# Designing a minibinder against the ribonuclease P protein component of Phaeodactylibacter

Target sequence: MKPKKKFLKAERLKSRKAIERLFSGKSPSFAQYPVRLIFRESEERGELPVRVTVSVPKRKFPKATDRNRIRRQVREAWRLNKHRLYQKLPSDTAGYDFVLLYVAREPLPFAHIEQSVQIMIRRFLKKQRPANPSA

Starting binder: QEFDNILIYEDGKYYLNGKEISEKEADEIEKTGKYPDPVQDAYQEVFKLADSPDFSEEGLERIYEKYRDNAGPNFTDEFDVLEEFYLEEHQ

The predicted pose of the binder on its target:
């Protein structure tokens, strides 16, 4: 049995409680086209600092093959870049629950999606920092 | 929300945030202090449906159609997140 899919599944936001918490209130969000991040601090830190789900809207992309392709691209962009976030999260906080929502109306090249995820991570980290007195 | 909800009575009609509502709706708001939140109402119906033995994709679509016209521009994409999650969970 190959462990590769198990590793990706361990990072997925699978908890019904966590999903319902994200949508039961006004969770913060921002767009970094073609991706929108919706996030909330987890009640409990798991093994990894972030649990993530990727969503590609069925109503914009009726073909499952298109959705699966885009979903894979966004997951790959996250997988390649998540270390940039993990290195800078405070060790004493609960983790975060992320929804990465694809908001473009057309498929886009991987390079555009990856750049979006990289910038999204930087913007997220900036929001989590206290005001910097050295500026 | 950027404003408190604004319920106005004018010329024999009730308005909530500029939209006409029924006297029954206005009376309920005044009696209970609860203002409508169609996005949260939709999500609570989804949560209840997902816990029921009657869960179905058709049920999710009925909830979407019930609320879509009153829920604002982000609702469709966010509803799709929940729909995808519960459909995957129930497979």
């Amino acid at each position: 049995m190959k462990p590769k899919k198990k590793f990706l599944k361990a990072e997925r936001l699978k908890s019904r409680k966590a999903i319902e918490r994200l949508f039961s209130g006004k969770s913060p969000s921002f767009a970094q086209y073609p991706v929108r991040l919706i996030f909330r601090e987890s009640e409990e830190r798991g093994e990894l600092p972030v649990r993530v789900t990727v969503s590609v809207p069925k109503r914009k992309f009726p073909k499952a093959t298109d959705r699966n392709r885009i979903r894979r691209q966004v997951r790959e962009a996250w997988r390649l870049n998540k270390h940039r976030l993990y290195q800078k999260l405070p060790s004493d906080t609960a983790g975060y629950d992320f929804v990465l929502l694809y908001v473009a109306r057309e498929p886009l090249p991987f390079a555009h999606i990856e750049q979006s995820v990289q910038i999204m991570i930087r913007r997220f980290l900036k929001k989590q920092r206290p005001a910097n007195p050295s500026a | 929300q950027e404003f408190d909800n604004i319920l106005i009575y004018e010329d024999g009609k009730y308005y909530l945030n500029g939209k006409e509502i029924s006297e029954k709706e206005a009376d309920e708001i005044e009696k209970t202090g609860k203002y409508p939140d169609p996005v949260q109402d939709a999500y609570q119906e989804v949560f209840k449906l997902a816990d029921s033995p009657d869960f179905s994709e058709e049920g999710l679509e009925r909830i979407y159609e019930k609320y879509r016209d009153n829920a604002g521009p982000n609702f469709t994409d966010e509803f799709d997140v929940l729909e995808e999650f519960y459909l995957e969970e129930h497979q």

All structures here are computed, and every binding outcome is a prediction drawn from them rather than a measurement.

## The binder's helices and the target's F23 patch

Q: Does Y43F leave predicted binding unchanged?

A: No, predicted binding goes up. In binder helix 2, either ring rests against target F23. Dropping the hydroxyl may suit this nonpolar neighbor, though the contacts show no clear gain. This variant becomes the template for further substitutions.

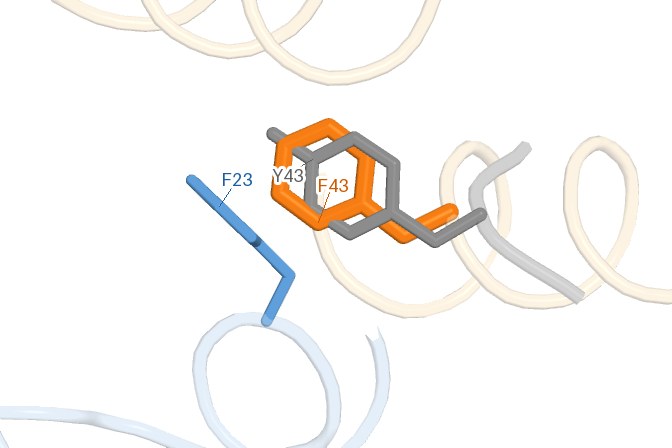
Y43F beside target F23, with the old side chain gray, the new one orange and the target blue. These views use one predicted model apiece and draw its polar contacts as dashes; the description keeps to bonds found in a majority of the models.

Q: Is Q40G+D80H+E89A likely to be harmful to binding?

A: Yes, likely very harmful. In helix 2, glycine gives up Q40's hydrogen bond to the target F23 backbone. In helix 4, H80 and A89 lose salt bridges to target R59 and R16. Less charge pairing is a plausible cause, but the three effects cannot be separated.

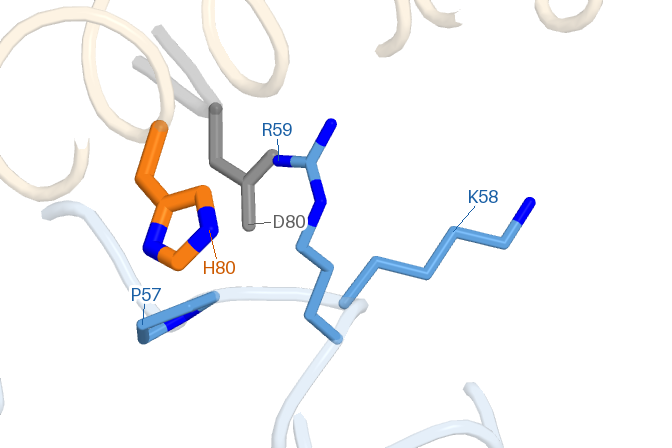
D80H with target P57, K58 and R59.

Q: Assuming the E78R variant were built, would it beat the template at binding the target?

A: Probably not; they are predicted to be about even. Like the glutamate, this helix 4 arginine touches target F23, and it adds contact with I38 and hydrogen bonds to S29 and the S27 backbone. Bringing positive charge near target R36 may offset those gains. The template keeps E78.

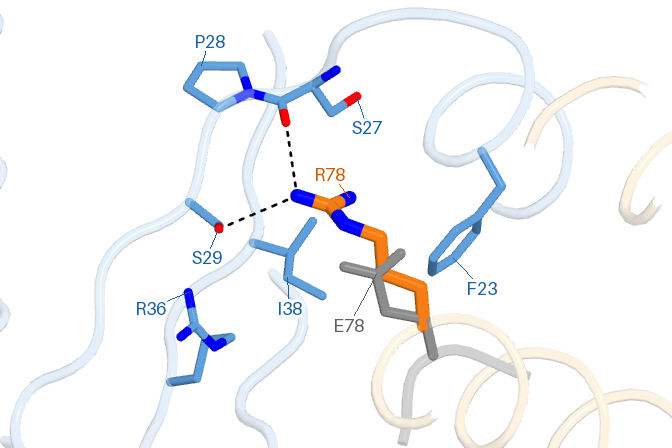
E78R among target F23, S27, S29, R36 and I38.

Q: What is D51R+D77N+F85Q likely to do to binding?

A: Likely diminish it greatly. In the template, D51 of helix 2 pairs with target R16, while helix 4 sets D77 against target L101 and F85 against R16 and I19. The variant cannot be placed reliably on the target, so its contacts are unknown. Charge repulsion and the lost ring are both possible causes.

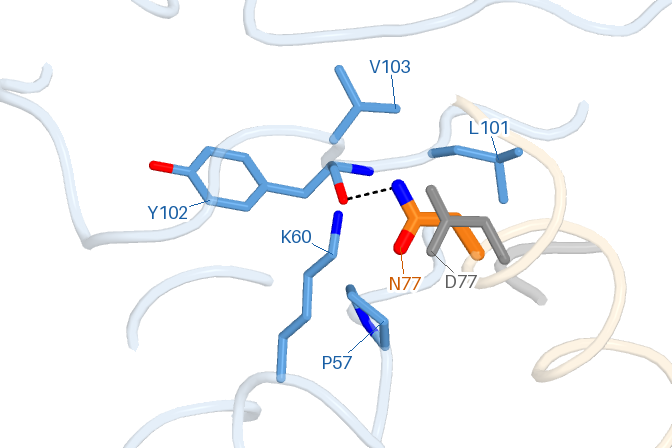
D77N near target P57, K60, L101 and V103.

Q: What happens to predicted binding if we go with E57Q+F79L+L82I?

A: It gets much weaker. The template's E57, in helix 3, forms a salt bridge with target K58; in helix 4, L82 meets target F23 and F79 only grazes R59. Again the binder's placement is too uncertain to interpret, so even these conservative-looking substitutions may be costly together.

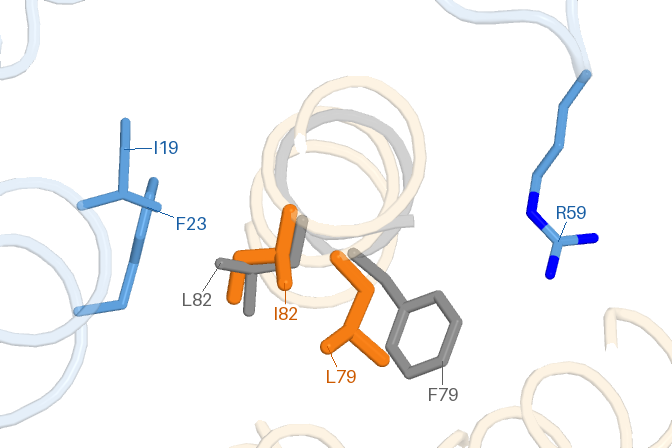
L82I and F79L with target I19, F23 and R59.

Q: If A50G+E57D+E89D went into the binder, would the modelled complex be more or less stable?

A: Less stable. A50 in helix 2 hydrogen-bonds through its backbone to target R16, which G50 only brushes. The shorter D57 loses target K58, whereas D89 keeps its salt bridge to R16. Reduced reach and glycine's poor helix propensity could each contribute.

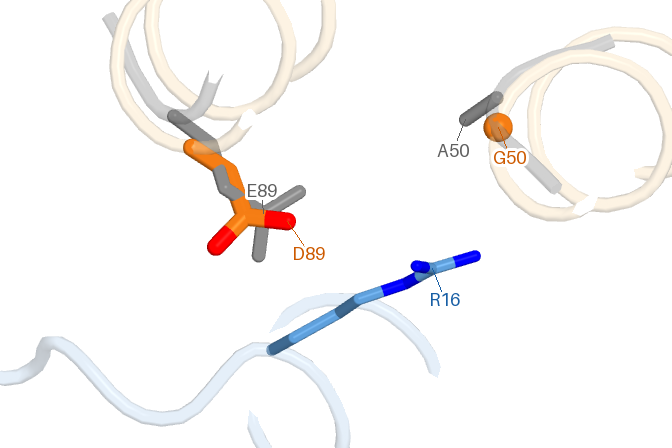
E89D and A50G around target R16.

Q: Does T76I+D77E+E78K leave predicted binding unchanged?

A: No, predicted binding goes down. All three sit in helix 4. I76 loses a faint contact with target R59, E77 gains a salt bridge to target R36, and K78 still touches target F23. Binder D80 also stops lying against R59. These mixed changes identify no single cause.

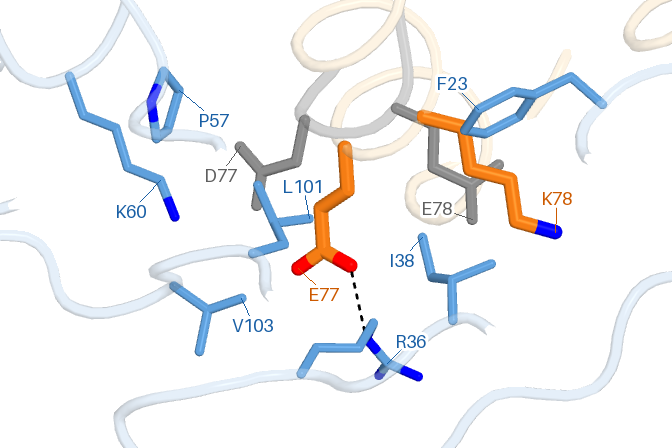
D77E and E78K near target F23, R36 and L101.

## The binder's strands, loops and interface rim

Q: Is P36D+Q44N+G59A likely to be harmful to binding?

A: No, likely beneficial. Yet none of the new residues, in a loop, helix 2 and helix 3 respectively, holds a steady target contact, and Q44 only skimmed target S24. Elsewhere, binder Y9 now meets target K26, and binder D11 hydrogen-bonds to target S29 and pairs with R36. The effect may be indirect, perhaps through helix stabilization or a shifted loop. All three substitutions join Y43F in the template.

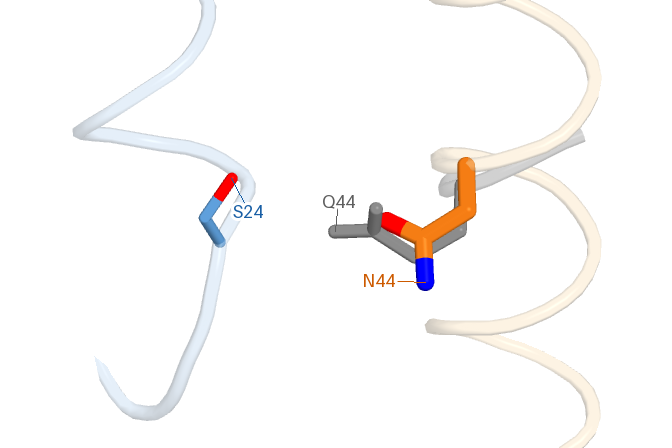
Q44N beside target S24.

Q: Assuming the Y9D+E83I variant were built, would it beat the template at binding the target?

A: Probably not; it is predicted to fall far short. In strand 1, D9 loses the tyrosine's contact with target K26, and in helix 4, I83 cannot keep the salt bridge to target R59. Binder D11 and Y14 lose their hold on target S29, R36 and K26 too, suggesting that this edge of the interface loosens.

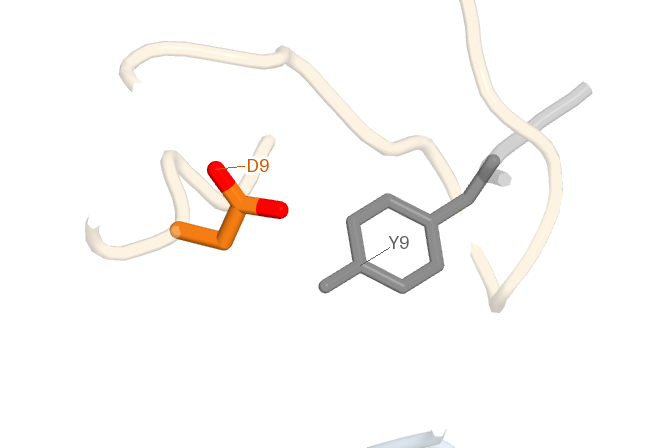
Y9D, with the old binder laid onto the new pose and no target residue close enough to draw.

Q: What is D11Q likely to do to binding?

A: Likely diminish it. The loop aspartate hydrogen-bonds to target S29 and forms a salt bridge with R36, while neutral glutamine makes no lasting contact. Since this is the only substitution, a carboxylate appears useful here.

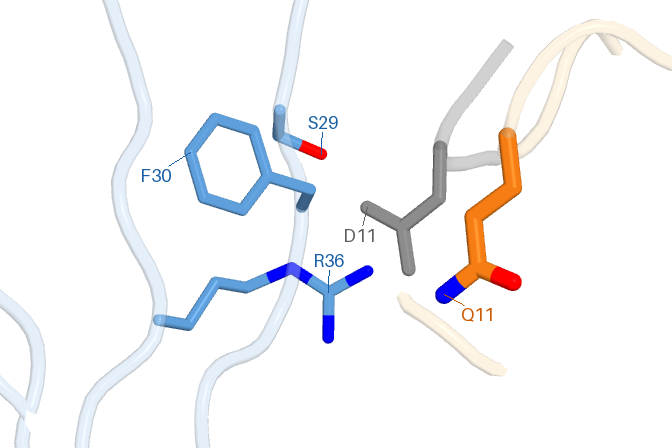
D11Q with target S29, F30 and R36.

Q: What happens to predicted binding if we go with D11Q+F43V?

A: It gets much weaker. Q11 only skims target S29 and A31, and V43 still touches target F23. The drop is larger than with D11Q alone, suggesting that small, branched valine is a poor replacement for an aromatic ring in this helix.

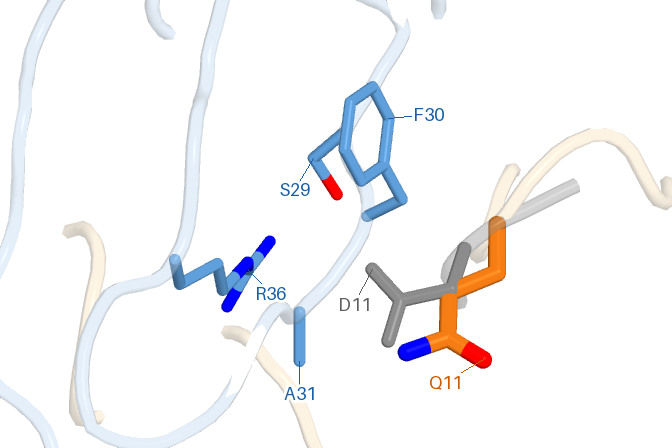
D11Q near target S29, A31 and R36.

## Helix 4 against the target's sheet

Q: If E78R+E84I went into the binder, would the modelled complex be more or less stable?

A: More stable. R78 stays against target F23 and trades the glutamate's R36 salt bridge for hydrogen bonds to S29 and the S27 backbone, while binder D77 now pairs with R36. I84 gives up polar bonds to target S55 and R71 and leans on R67. E78R alone was neutral on an earlier template, so the gain could come from I84, the pairing or the changed background. Both enter the template.

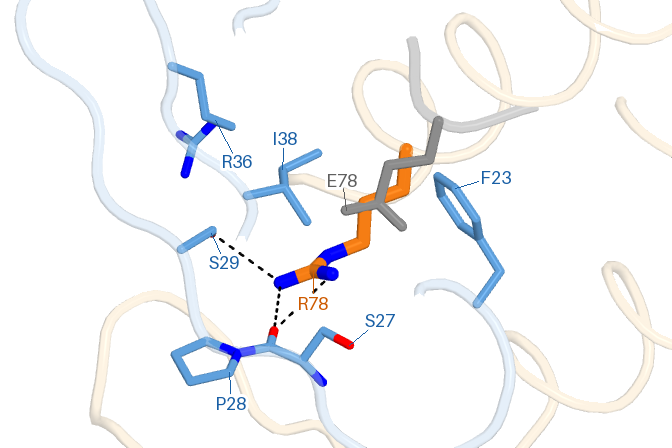
E78R with target F23, S27, S29 and R36.

Q: Does R78V leave predicted binding unchanged?

A: No, predicted binding goes down sharply. Valine still touches target F23 but cannot hydrogen-bond to S27 or S29. Binder D77 also loses its salt bridge to target R36, and I84 shifts from target R67 to P57. Nonpolar contact alone seems insufficient at position 78.

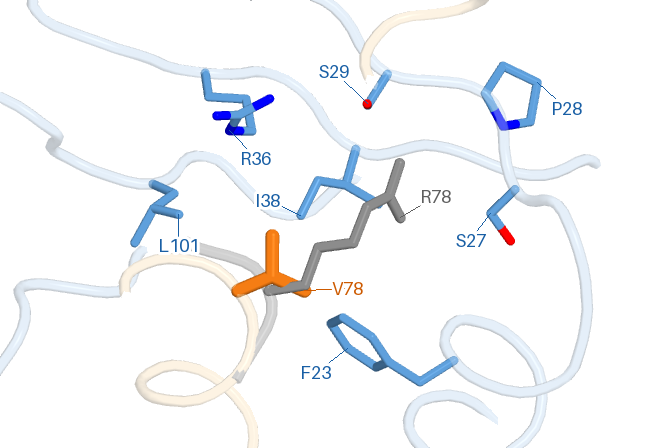
R78V among target F23, S27, S29 and R36.

## The target's R16 helix and K26 loop

Q: Is D11E+F47K+F85W likely to be harmful to binding?

A: Yes, likely harmful. E11 keeps the bonds to target S29 and R36 and adds a backbone hydrogen bond to G25, and W85 retains contact with target R16 and I19. In helix 2, F47 lay against target E20 and F23, whereas K47 only grazes R16 and E20. That lost ring is a plausible cause, though it is not tested alone.

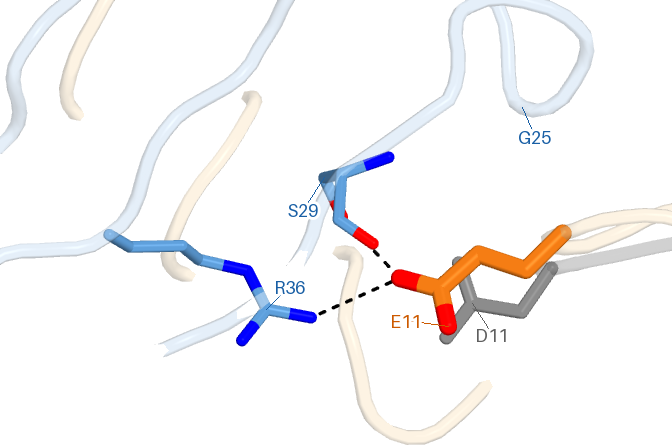
D11E with target G25, S29 and R36, the old binder laid onto the new pose.

Q: Assuming the E30K+F85L variant were built, would it beat the template at binding the target?

A: Probably not; it is predicted to fall far short. In helix 1, E30's salt bridge to target K26 gives way to two neighboring positive charges. L85 keeps target I19 and reaches T53 but loses R16. Either the repulsion or the smaller side chain could be responsible.

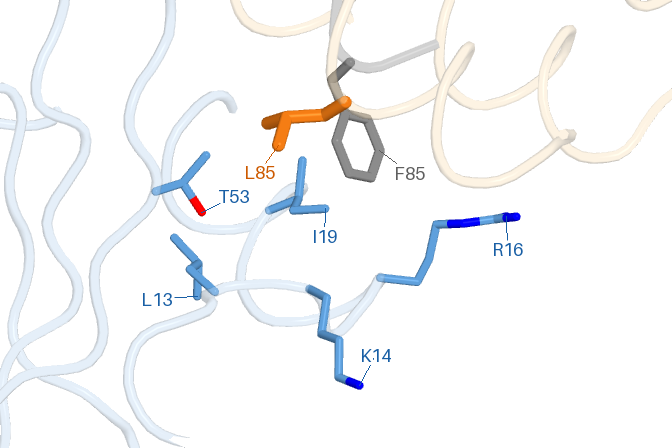
F85L near target R16, I19 and T53.

Q: What is R78Y+F85W likely to do to binding?

A: Likely diminish it greatly. Y78 touches target F23 and I38 and hydrogen-bonds to S29, but loses the S27 backbone. W85 meets the same target residues as phenylalanine. Binder D11 loses its bond to target S29, and E57 and D80 sit less snugly on target K58 and R59, so the bulky rings may disturb the fit.

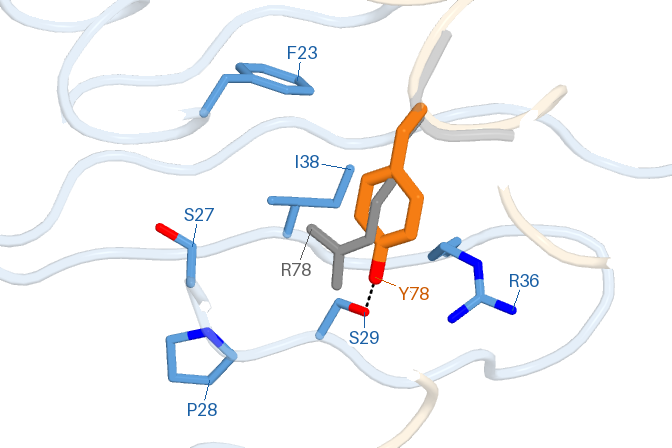
R78Y with target F23, S27, S29 and I38.

Q: What happens to predicted binding if we go with E10R+D11P?

A: It gets weaker. In strand 1, R10 loses the glutamate's faint contact with target S29. P11 rests on target P28 and S29 but cannot replace the aspartate's hydrogen bond or its salt bridge to R36. This agrees with D11Q, although R10 may contribute.

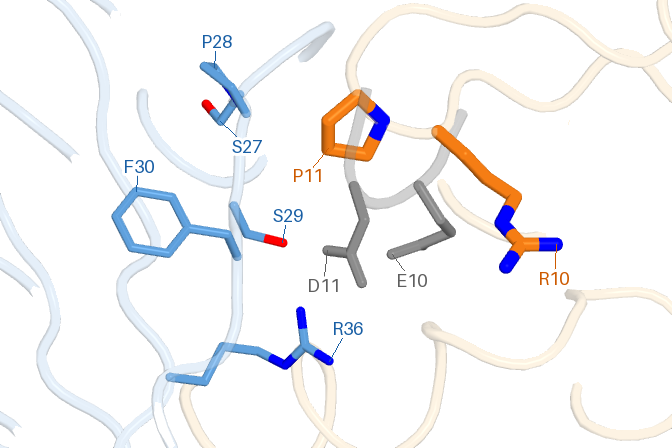
D11P and E10R near target P28, S29 and R36.

## The whole interface

The best design carries P36D+Y43F+Q44N+G59A+E78R+E84I. It is predicted to bind far better than the starting binder, with a confidently modelled interface.

Final binder: QEFDNILIYEDGKYYLNGKEISEKEADEIEKTGKYDDPVQDAFNEVFKLADSPDFSEEALERIYEKYRDNAGPNFTDRFDVLEIFYLEEHQ

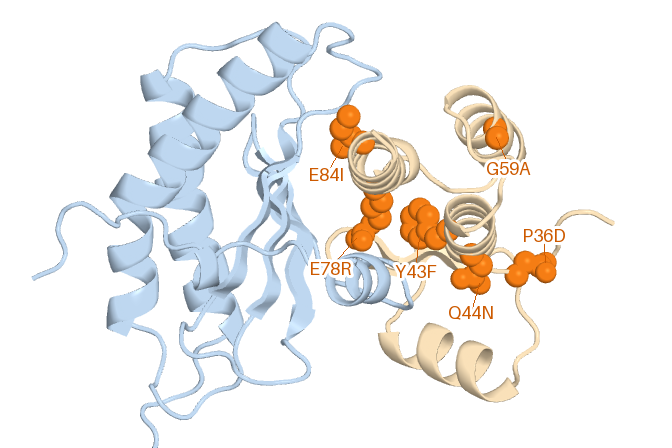
The final complex, with the target pale blue, the binder pale orange and side chains that differ from the start as orange spheres.

The predictions favor a nonpolar center ringed by acids. Binder F43, F47, V81 and L82 gather around target F23, and F85 covers target I19 and R16. Phenylalanine does best of the residues tried at 43, and every variant replacing F47 or F85 falls short, though always with other substitutions present.

Around that center, the favored design pairs binder D11 and D77 with target R36, E30 with K26, D51 and E89 with R16, E57 with K58, E61, D80 and E83 with R59, and E88 with R71. Binder Y9 and Y14 lie against target K26, and Q40 hydrogen-bonds to the nearby target backbone. Position 78 appears to need a long side chain that finds polar partners, as arginine and glutamate do, and isoleucine suits 84 alongside R78.

The predictions argue against valine at 43 or 78, removing the carboxylate at 11, and stripping or reversing the acids that face the target's lysines and arginines, though most of that last evidence comes from combined substitutions.